The target was TsaB from Flavobacteriales, the type 1 dimerization subunit of the tRNA (adenosine(37)-N6)-threonylcarbamoyltransferase complex.

Target sequence: MKILYLETSSKNCSVAISDDEKLLCSTEEVSENYKQSESLHTFVEWALEGAELTMKDIDVVSLGRGPGSYTGLRIGAASAKGFCYGLKIPLVAVNSMESMVEPFLGQNYELIIPLVDARRMEVYTAVYNGISGEELSQTEAKILDENSFEEFKDKKVLFVGDGALKAKEVLQLPNAEFNTEIYPSAQYLIKKTLEKIKNEDFEDIAYFEPFYLKDFHGVKKKSKSEE

Starting minibinder, 92 residues: SLEGLSPEELPKAIEEQIKAAIKLRKVKRISIKIAKEVGKDPSTRKTARKYIKLIREAKTAEDAAFLHIKFMRIAKRPLNVDLAGPKIYQGV

The two are predicted to dock like this:
Amino acid sequence: MKILYLETSSKNCSVAISDDEKLLCSTEEVSENYKQSESLHTFVEWALEGAELTMKDIDVVSLGRGPGSYTGLRIGAASAKGFCYGLKIPLVAVNSMESMVEPFLGQNYELIIPLVDARRMEVYTAVYNGISGEELSQTEAKILDENSFEEFKDKKVLFVGDGALKAKEVLQLPNAEFNTEIYPSAQYLIKKTLEKIKNEDFEDIAYFEPFYLKDFHGVKKKSKSEE
Amino acid sequence: SLEGLSPEELPKAIEEQIKAAIKLRKVKRISIKIAKEVGKDPSTRKTARKYIKLIREAKTAEDAAFLHIKFMRIAKRPLNVDLAGPKIYQGV
């Protein structure tokens, strides 16, 4: 089964192609400017060439649904829907935070907590079991202060993502470790995508929306306010 | 238009053009170096010469990168490279 993965929720514009669990090609670039993430279709073309495939060979599209960059999520969702509609193939959507957790599973951490930078002292976050990768809390927007995550002060915790830098400056957790250099990456969607395919957990292309978590936090949805 | 830029806008536009030119030059240098090394193998030498010429003639970093990917695929060599920004690799 040939799967195309798109992950555009962050500064990392990331594309991957797999044959079942086997990564065939990955193309990605972290950019200081989100406008370069609009090169998504160029990266798809590169990944297909590297995998020795064409778009007609793709059986499923998987999309990192966010949370993250509003503009990046819209681009990724529009591209994923376009591919799925044009090829009549299913869409799978995965929480983009899982792609930041996956690389660190089983590495002597009790908890892995992705932190996606939002604005000011706000992050998108969820708590994951560091061994199993199970989501232990709902994904939320959280305003960081010195008391944030104090319930985990006695745990081996890894904070990951571009929000981890601001967390390191504010949190009072001397035993916590921080990795500020990790971004969501398309290749780390493979495991969860295969699980969702096995369970027939597909999105309805007509009604699918990225995870616009900011609107959930009591703020009016950006897409609704622009209408 | 780019030609209609104000004095305040022009320095930024020139800076972006210089950045693009530097990126193109770096991508060409990296990709041609790899192609020359691969082309030491007689079985890939003719193809390497063809793609070195195509890469030298490329007008954008994106086109030079695509030509590199295509060459390495034809030459049956693994893709594990940082092309001055974009990272391209195969799974192990």

Every structure and binding outcome here came from computation, and nothing was measured experimentally.

## Trial 1: I69V

Predicted binding was weaker with the binder substitution I69V than with the starting design, which served as the first reference (the best design so far). In the binder's third helix, I69 had rested against target W46 and E49. With valine there, the complex could not be modelled confidently. Valine keeps isoleucine's branching but is one carbon smaller, so it may have covered the tryptophan ring less well.

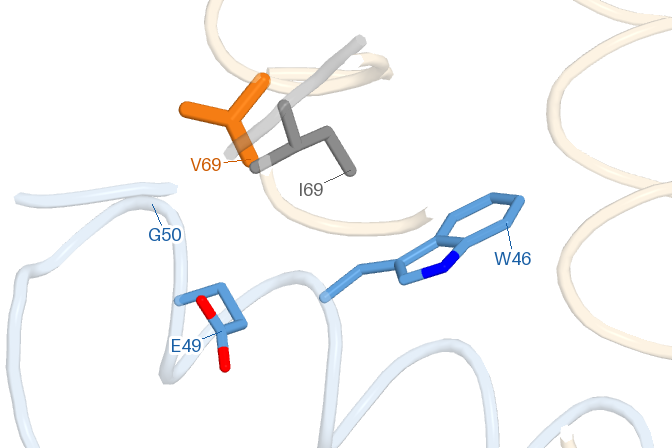
I69V with target W46, E49 and G50, showing the old side chain in gray, the new one in orange and target residues in blue. Here and below, any dashes link polar atoms that lie close in one sampled model; the text counts only contacts that most of the models share.

## Trial 2: K70Y

K70Y ranked worse than the reference. Binder K70, also in helix 3, had only grazed target E49, yet the variant had no reliable placement on the target. So slight a contact does not explain the result, although removing a positive charge near a glutamate may have cost some longer-range attraction.

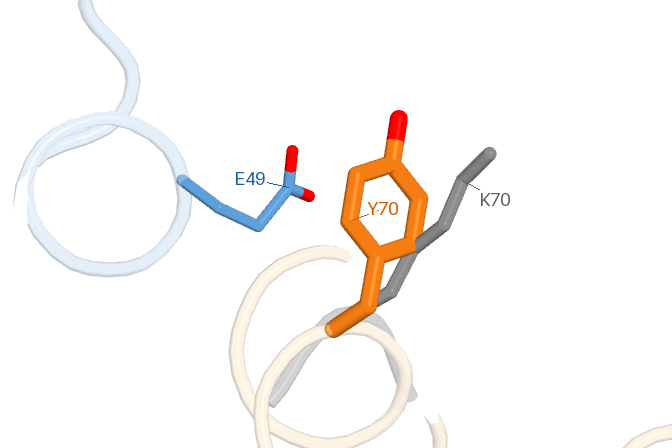
K70Y laid onto the earlier design's pose, beside target E49.

## Trial 3: Y89E

Y89E was predicted to be deleterious. In the binder's second strand, Y89 had lain against target S26 and shared a backbone hydrogen bond with it, as paired strands do. The variant's binding geometry was uncertain. Glutamate can make the same backbone bond, so the likelier costs were the lost aromatic surface, a lower preference for strands, or an added negative charge near an acidic site.

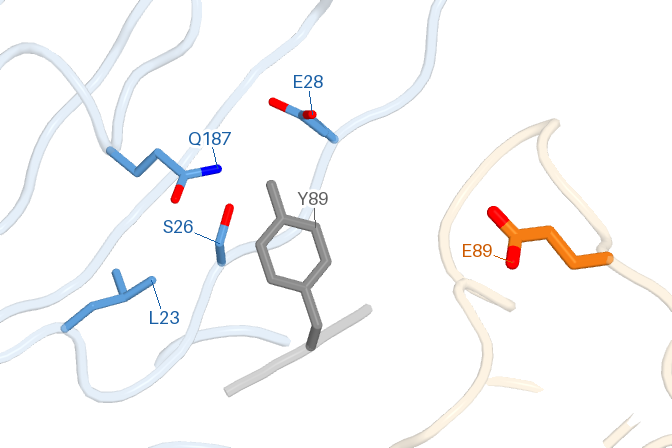
Y89E superimposed on the earlier pose, with target L23, S26, E28 and Q187.

## Trial 4: L79Q

With L79Q, in the binder's first strand, predicted binding was reduced. The leucine had made only marginal contact with target C25 and G50, and the glutamine variant gave no trustworthy complex. These contacts leave the loss unexplained. One possibility is that a nonpolar side chain here supported the binder's own fold.

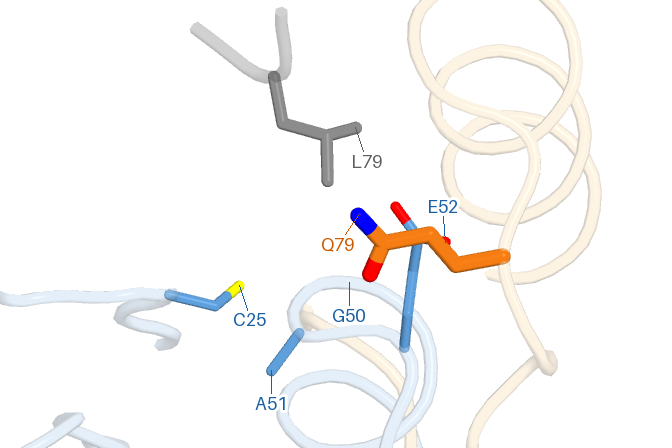
L79Q overlaid on the earlier pose, with target C25, G50, A51 and E52.

## Trial 5: I69W

I69W was expected to hurt binding. Isoleucine had fitted against target W46 and E49, whereas tryptophan left the binder's placement in doubt. Since the smaller valine had also ranked worse, this position seemed to need a particular size and shape as well as hydrophobic character.

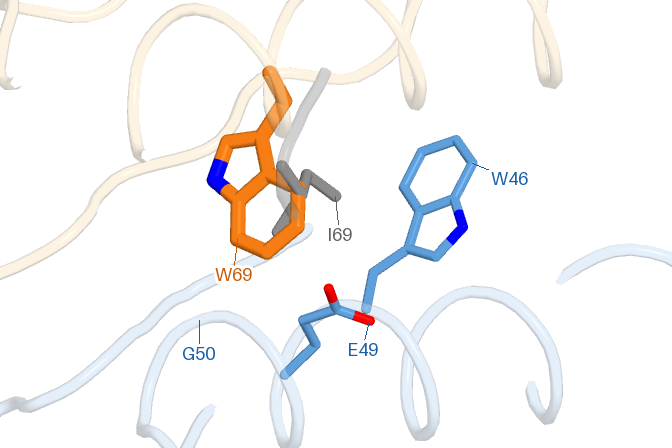
I69W shown with target W46, E49 and G50.

## Trial 6: I88Q

I88Q weakened predicted binding. From binder strand 2, I88 had touched target T27 and W46, but no dependable arrangement emerged for the glutamine variant. Isoleucine favors strands and offers a nonpolar surface to an aromatic ring. A flexible side chain ending in a polar amide was probably less suited to both roles.

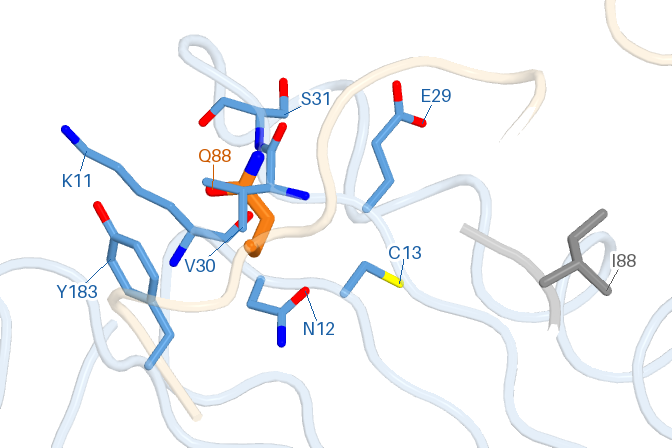
I88Q laid onto the earlier pose, with target residues including K11, N12, E29 and Y183.

## Trial 7: A65Y

The A65Y variant ranked worse than the reference. Binder A65, in helix 3, had met target W46 with a side chain that is only a methyl group. With tyrosine, the binding mode was unresolved. An alanine in contact often marks a place where two surfaces approach closely, so there may have been no room for a large ring.

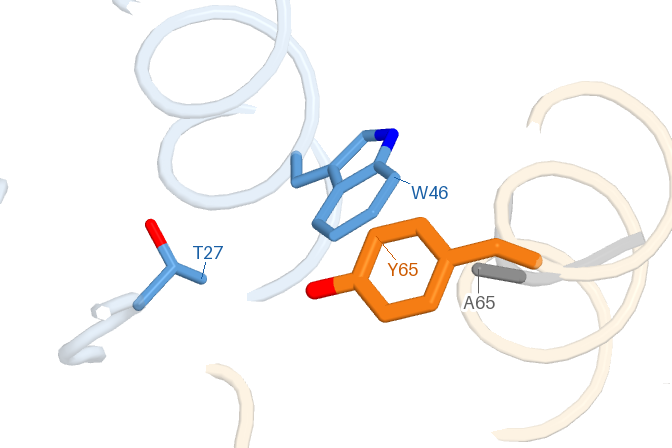
A65Y superimposed on the earlier pose, with target T27 and W46.

## Trial 8: F66V

Predicted binding was reduced by F66V, and the starting design remained the reference. From binder helix 3, F66 had spread across E45, W46 and E49 of the target helix. The valine variant could not be positioned with confidence. Its short side chain probably could not span that surface, and valine's branching near the backbone is also less favorable in a helix.

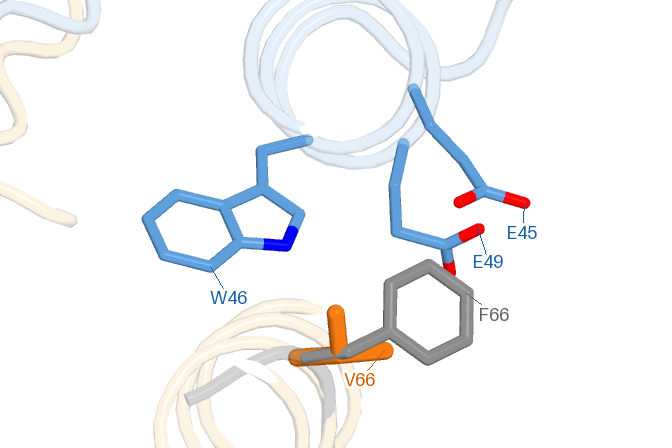
F66V beside target E45, W46 and E49.

## Trial 9: P86F

P86F made predicted binding much stronger. In binder strand 2, P86 had contacted target E29 and W46. Phenylalanine kept both partners and also reached target F43, while the neighboring binder K87 gained packing against target E28.

The larger ring plausibly filled space beside the target's aromatic pair, F43 and W46. Replacing proline also frees the backbone to adopt a more regular strand shape, and this trial could not separate the two effects. P86F was carried forward in the new reference.

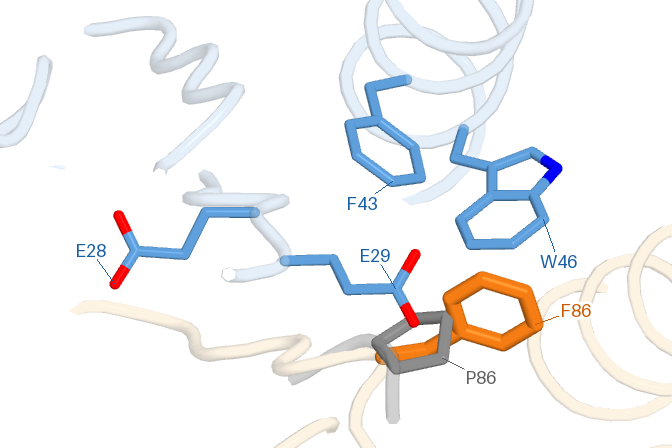
P86F with target E28, E29, F43 and W46.

## Trial 10: R73E

Against the P86F reference, R73E was predicted to be strongly deleterious. Binder R73, in helix 3, had lain alongside target E49 and E52 and formed a salt bridge with E49. After the charge reversal, no convincing complex was predicted. The likely reason is that glutamate both removed the salt bridge and brought a repelling charge toward the acidic pair.

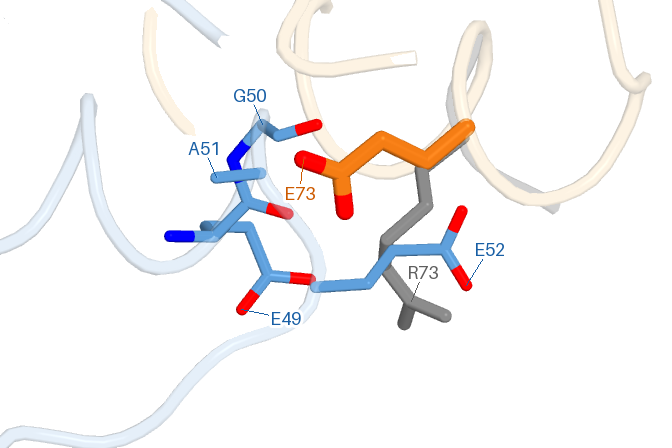
R73E overlaid on the earlier pose, with target E49, G50, A51 and E52.

## Trial 11: Q90I

Predicted binding improved with Q90I. In binder strand 2, Q90 had hydrogen-bonded to the backbones of target L24 and G50 and touched target C25. Isoleucine gave up those interactions and instead sat against G50.

Other contacts shifted as well. Binder R73 gained a hydrogen bond to the backbone of target E49, binder Y89 met target L23, and binder G91 formed a backbone hydrogen bond with target L24. Packing was lost between binder K87 and target E28, and between binder I88 and target T27. A nonpolar, strand-favoring residue may have seated this end of the strand better, outweighing the lost contacts. The reference now carried P86F+Q90I.

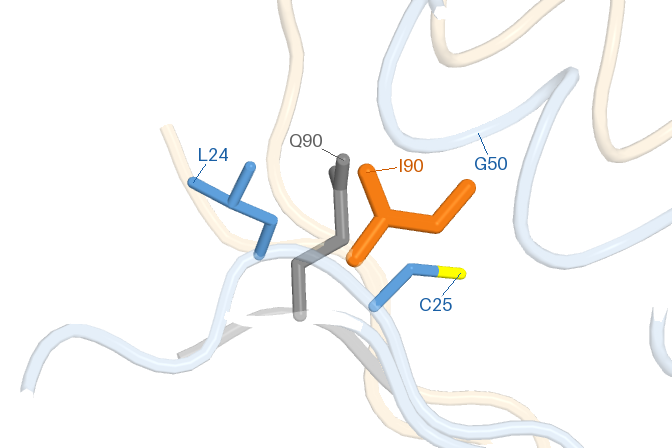
Q90I with target L24, C25 and G50.

## Trial 12: V92Q

V92Q was predicted to be roughly neutral and was not kept. At the binder's C-terminus, valine and glutamine alike only brushed target K22. A loop residue so little engaged presumably had little to gain or lose from a change in polarity.

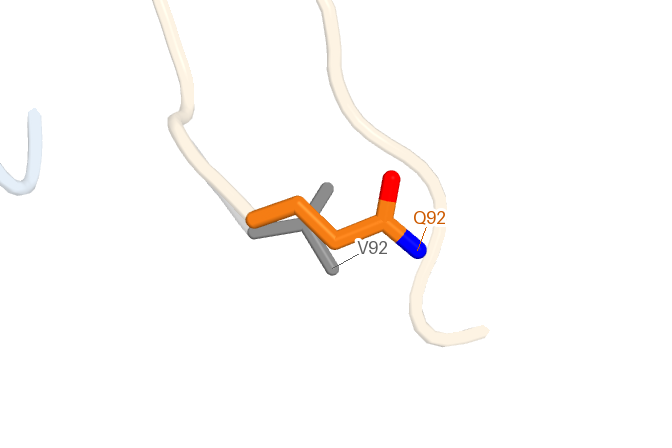
V92Q, with no target residue close enough to be drawn.

## Trial 13: G85E

G85E ranked worse than the P86F+Q90I reference. In the binder loop before strand 2, G85 had made only glancing contact with target E28 and E29. The new glutamate pressed against E29, bringing like charges close together. Their repulsion probably outweighed the added contact, and losing glycine's backbone flexibility may also have mattered.

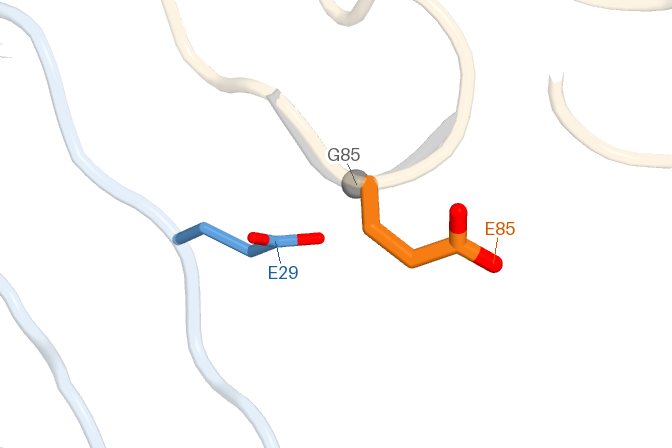
G85E beside target E29.

## Trial 14: I69Y

Predicted binding was much weaker with I69Y. Where binder I69 had contacted target W46 and E49, tyrosine lay against W46 and G50 and hydrogen-bonded to the W46 backbone. Meanwhile, binder K70 lost its packing against target E49, and binder R73 lost its hydrogen bond to that residue's backbone.

The bulky ring seems to have disturbed the fit of helix 3 around E49, at a cost the new hydrogen bond did not repay. Together with I69V and I69W, both tried on an earlier reference, this suggested a space closely matched to isoleucine.

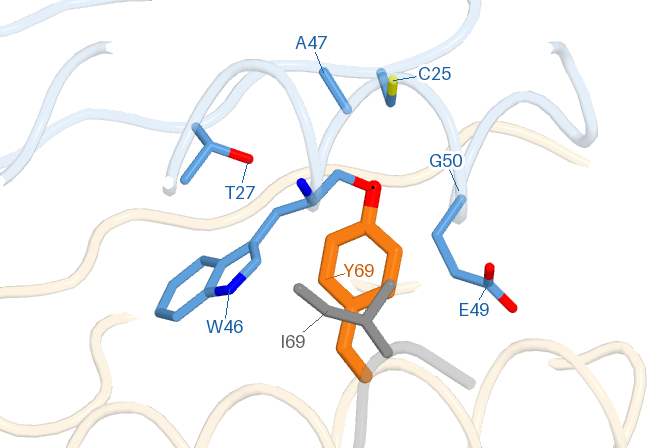
I69Y with target C25, T27, W46, A47, E49 and G50.

## Trial 15: K23R

K23R left predicted binding essentially unchanged, and the reference stayed as it was. From binder helix 1, K23 had formed a salt bridge with target E29, and arginine formed one too. Either long, positively charged side chain appeared able to serve.

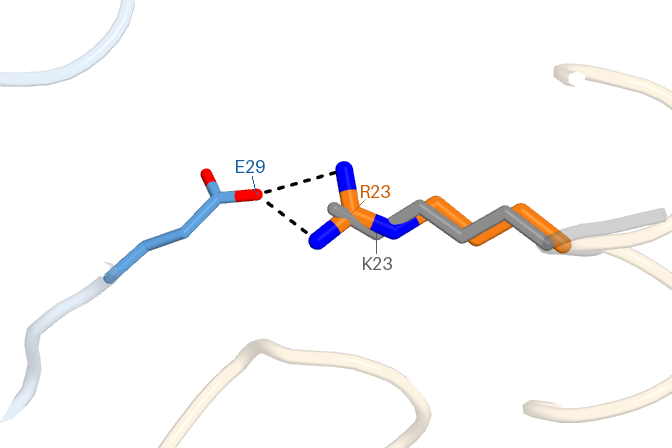
K23R beside target E29.

## The final design and what the target favors

The best design overall carried P86F+Q90I. It ranked far better than the starting design, and its interface was predicted with confidence.

Final sequence: SLEGLSPEELPKAIEEQIKAAIKLRKVKRISIKIAKEVGKDPSTRKTARKYIKLIREAKTAEDAAFLHIKFMRIAKRPLNVDLAGFKIYIGV

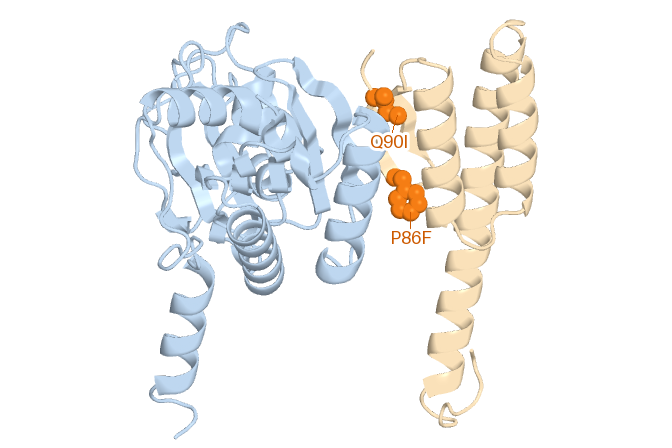
The whole final complex, with the target in pale blue, the binder in pale orange and the side chains changed by P86F+Q90I as orange spheres.

The predictions favored a closely fitted, largely nonpolar surface around target W46, supplied by binder A65, F66 and I69 in helix 3 and F86 and I88 in strand 2. Among the residues tried, the preferences were for a small side chain at binder position 65, an aromatic one at 66, and isoleucine at 69 and 88. Phenylalanine at 86, reaching target F43, gave the largest predicted gain.

Binder K87, Y89 and G91 made backbone hydrogen bonds to target E28, S26 and L24, respectively. Along this pairing, the predictions favored side chains suited to strands, with tyrosine over glutamate at 89 and isoleucine over glutamine at 88 and 90. Opposite the target's glutamates they favored positive charge, with binder R73 facing target E49 and E52, and either lysine or arginine at binder position 23 facing target E29.

The predictions argued against glutamate at binder positions 73, 85 and 89, large rings at 65 and 69, and shrinking 66 or 69 to valine. They also favored keeping binder K70 and L79, where substitution reduced predicted binding even though the starting contacts were slight.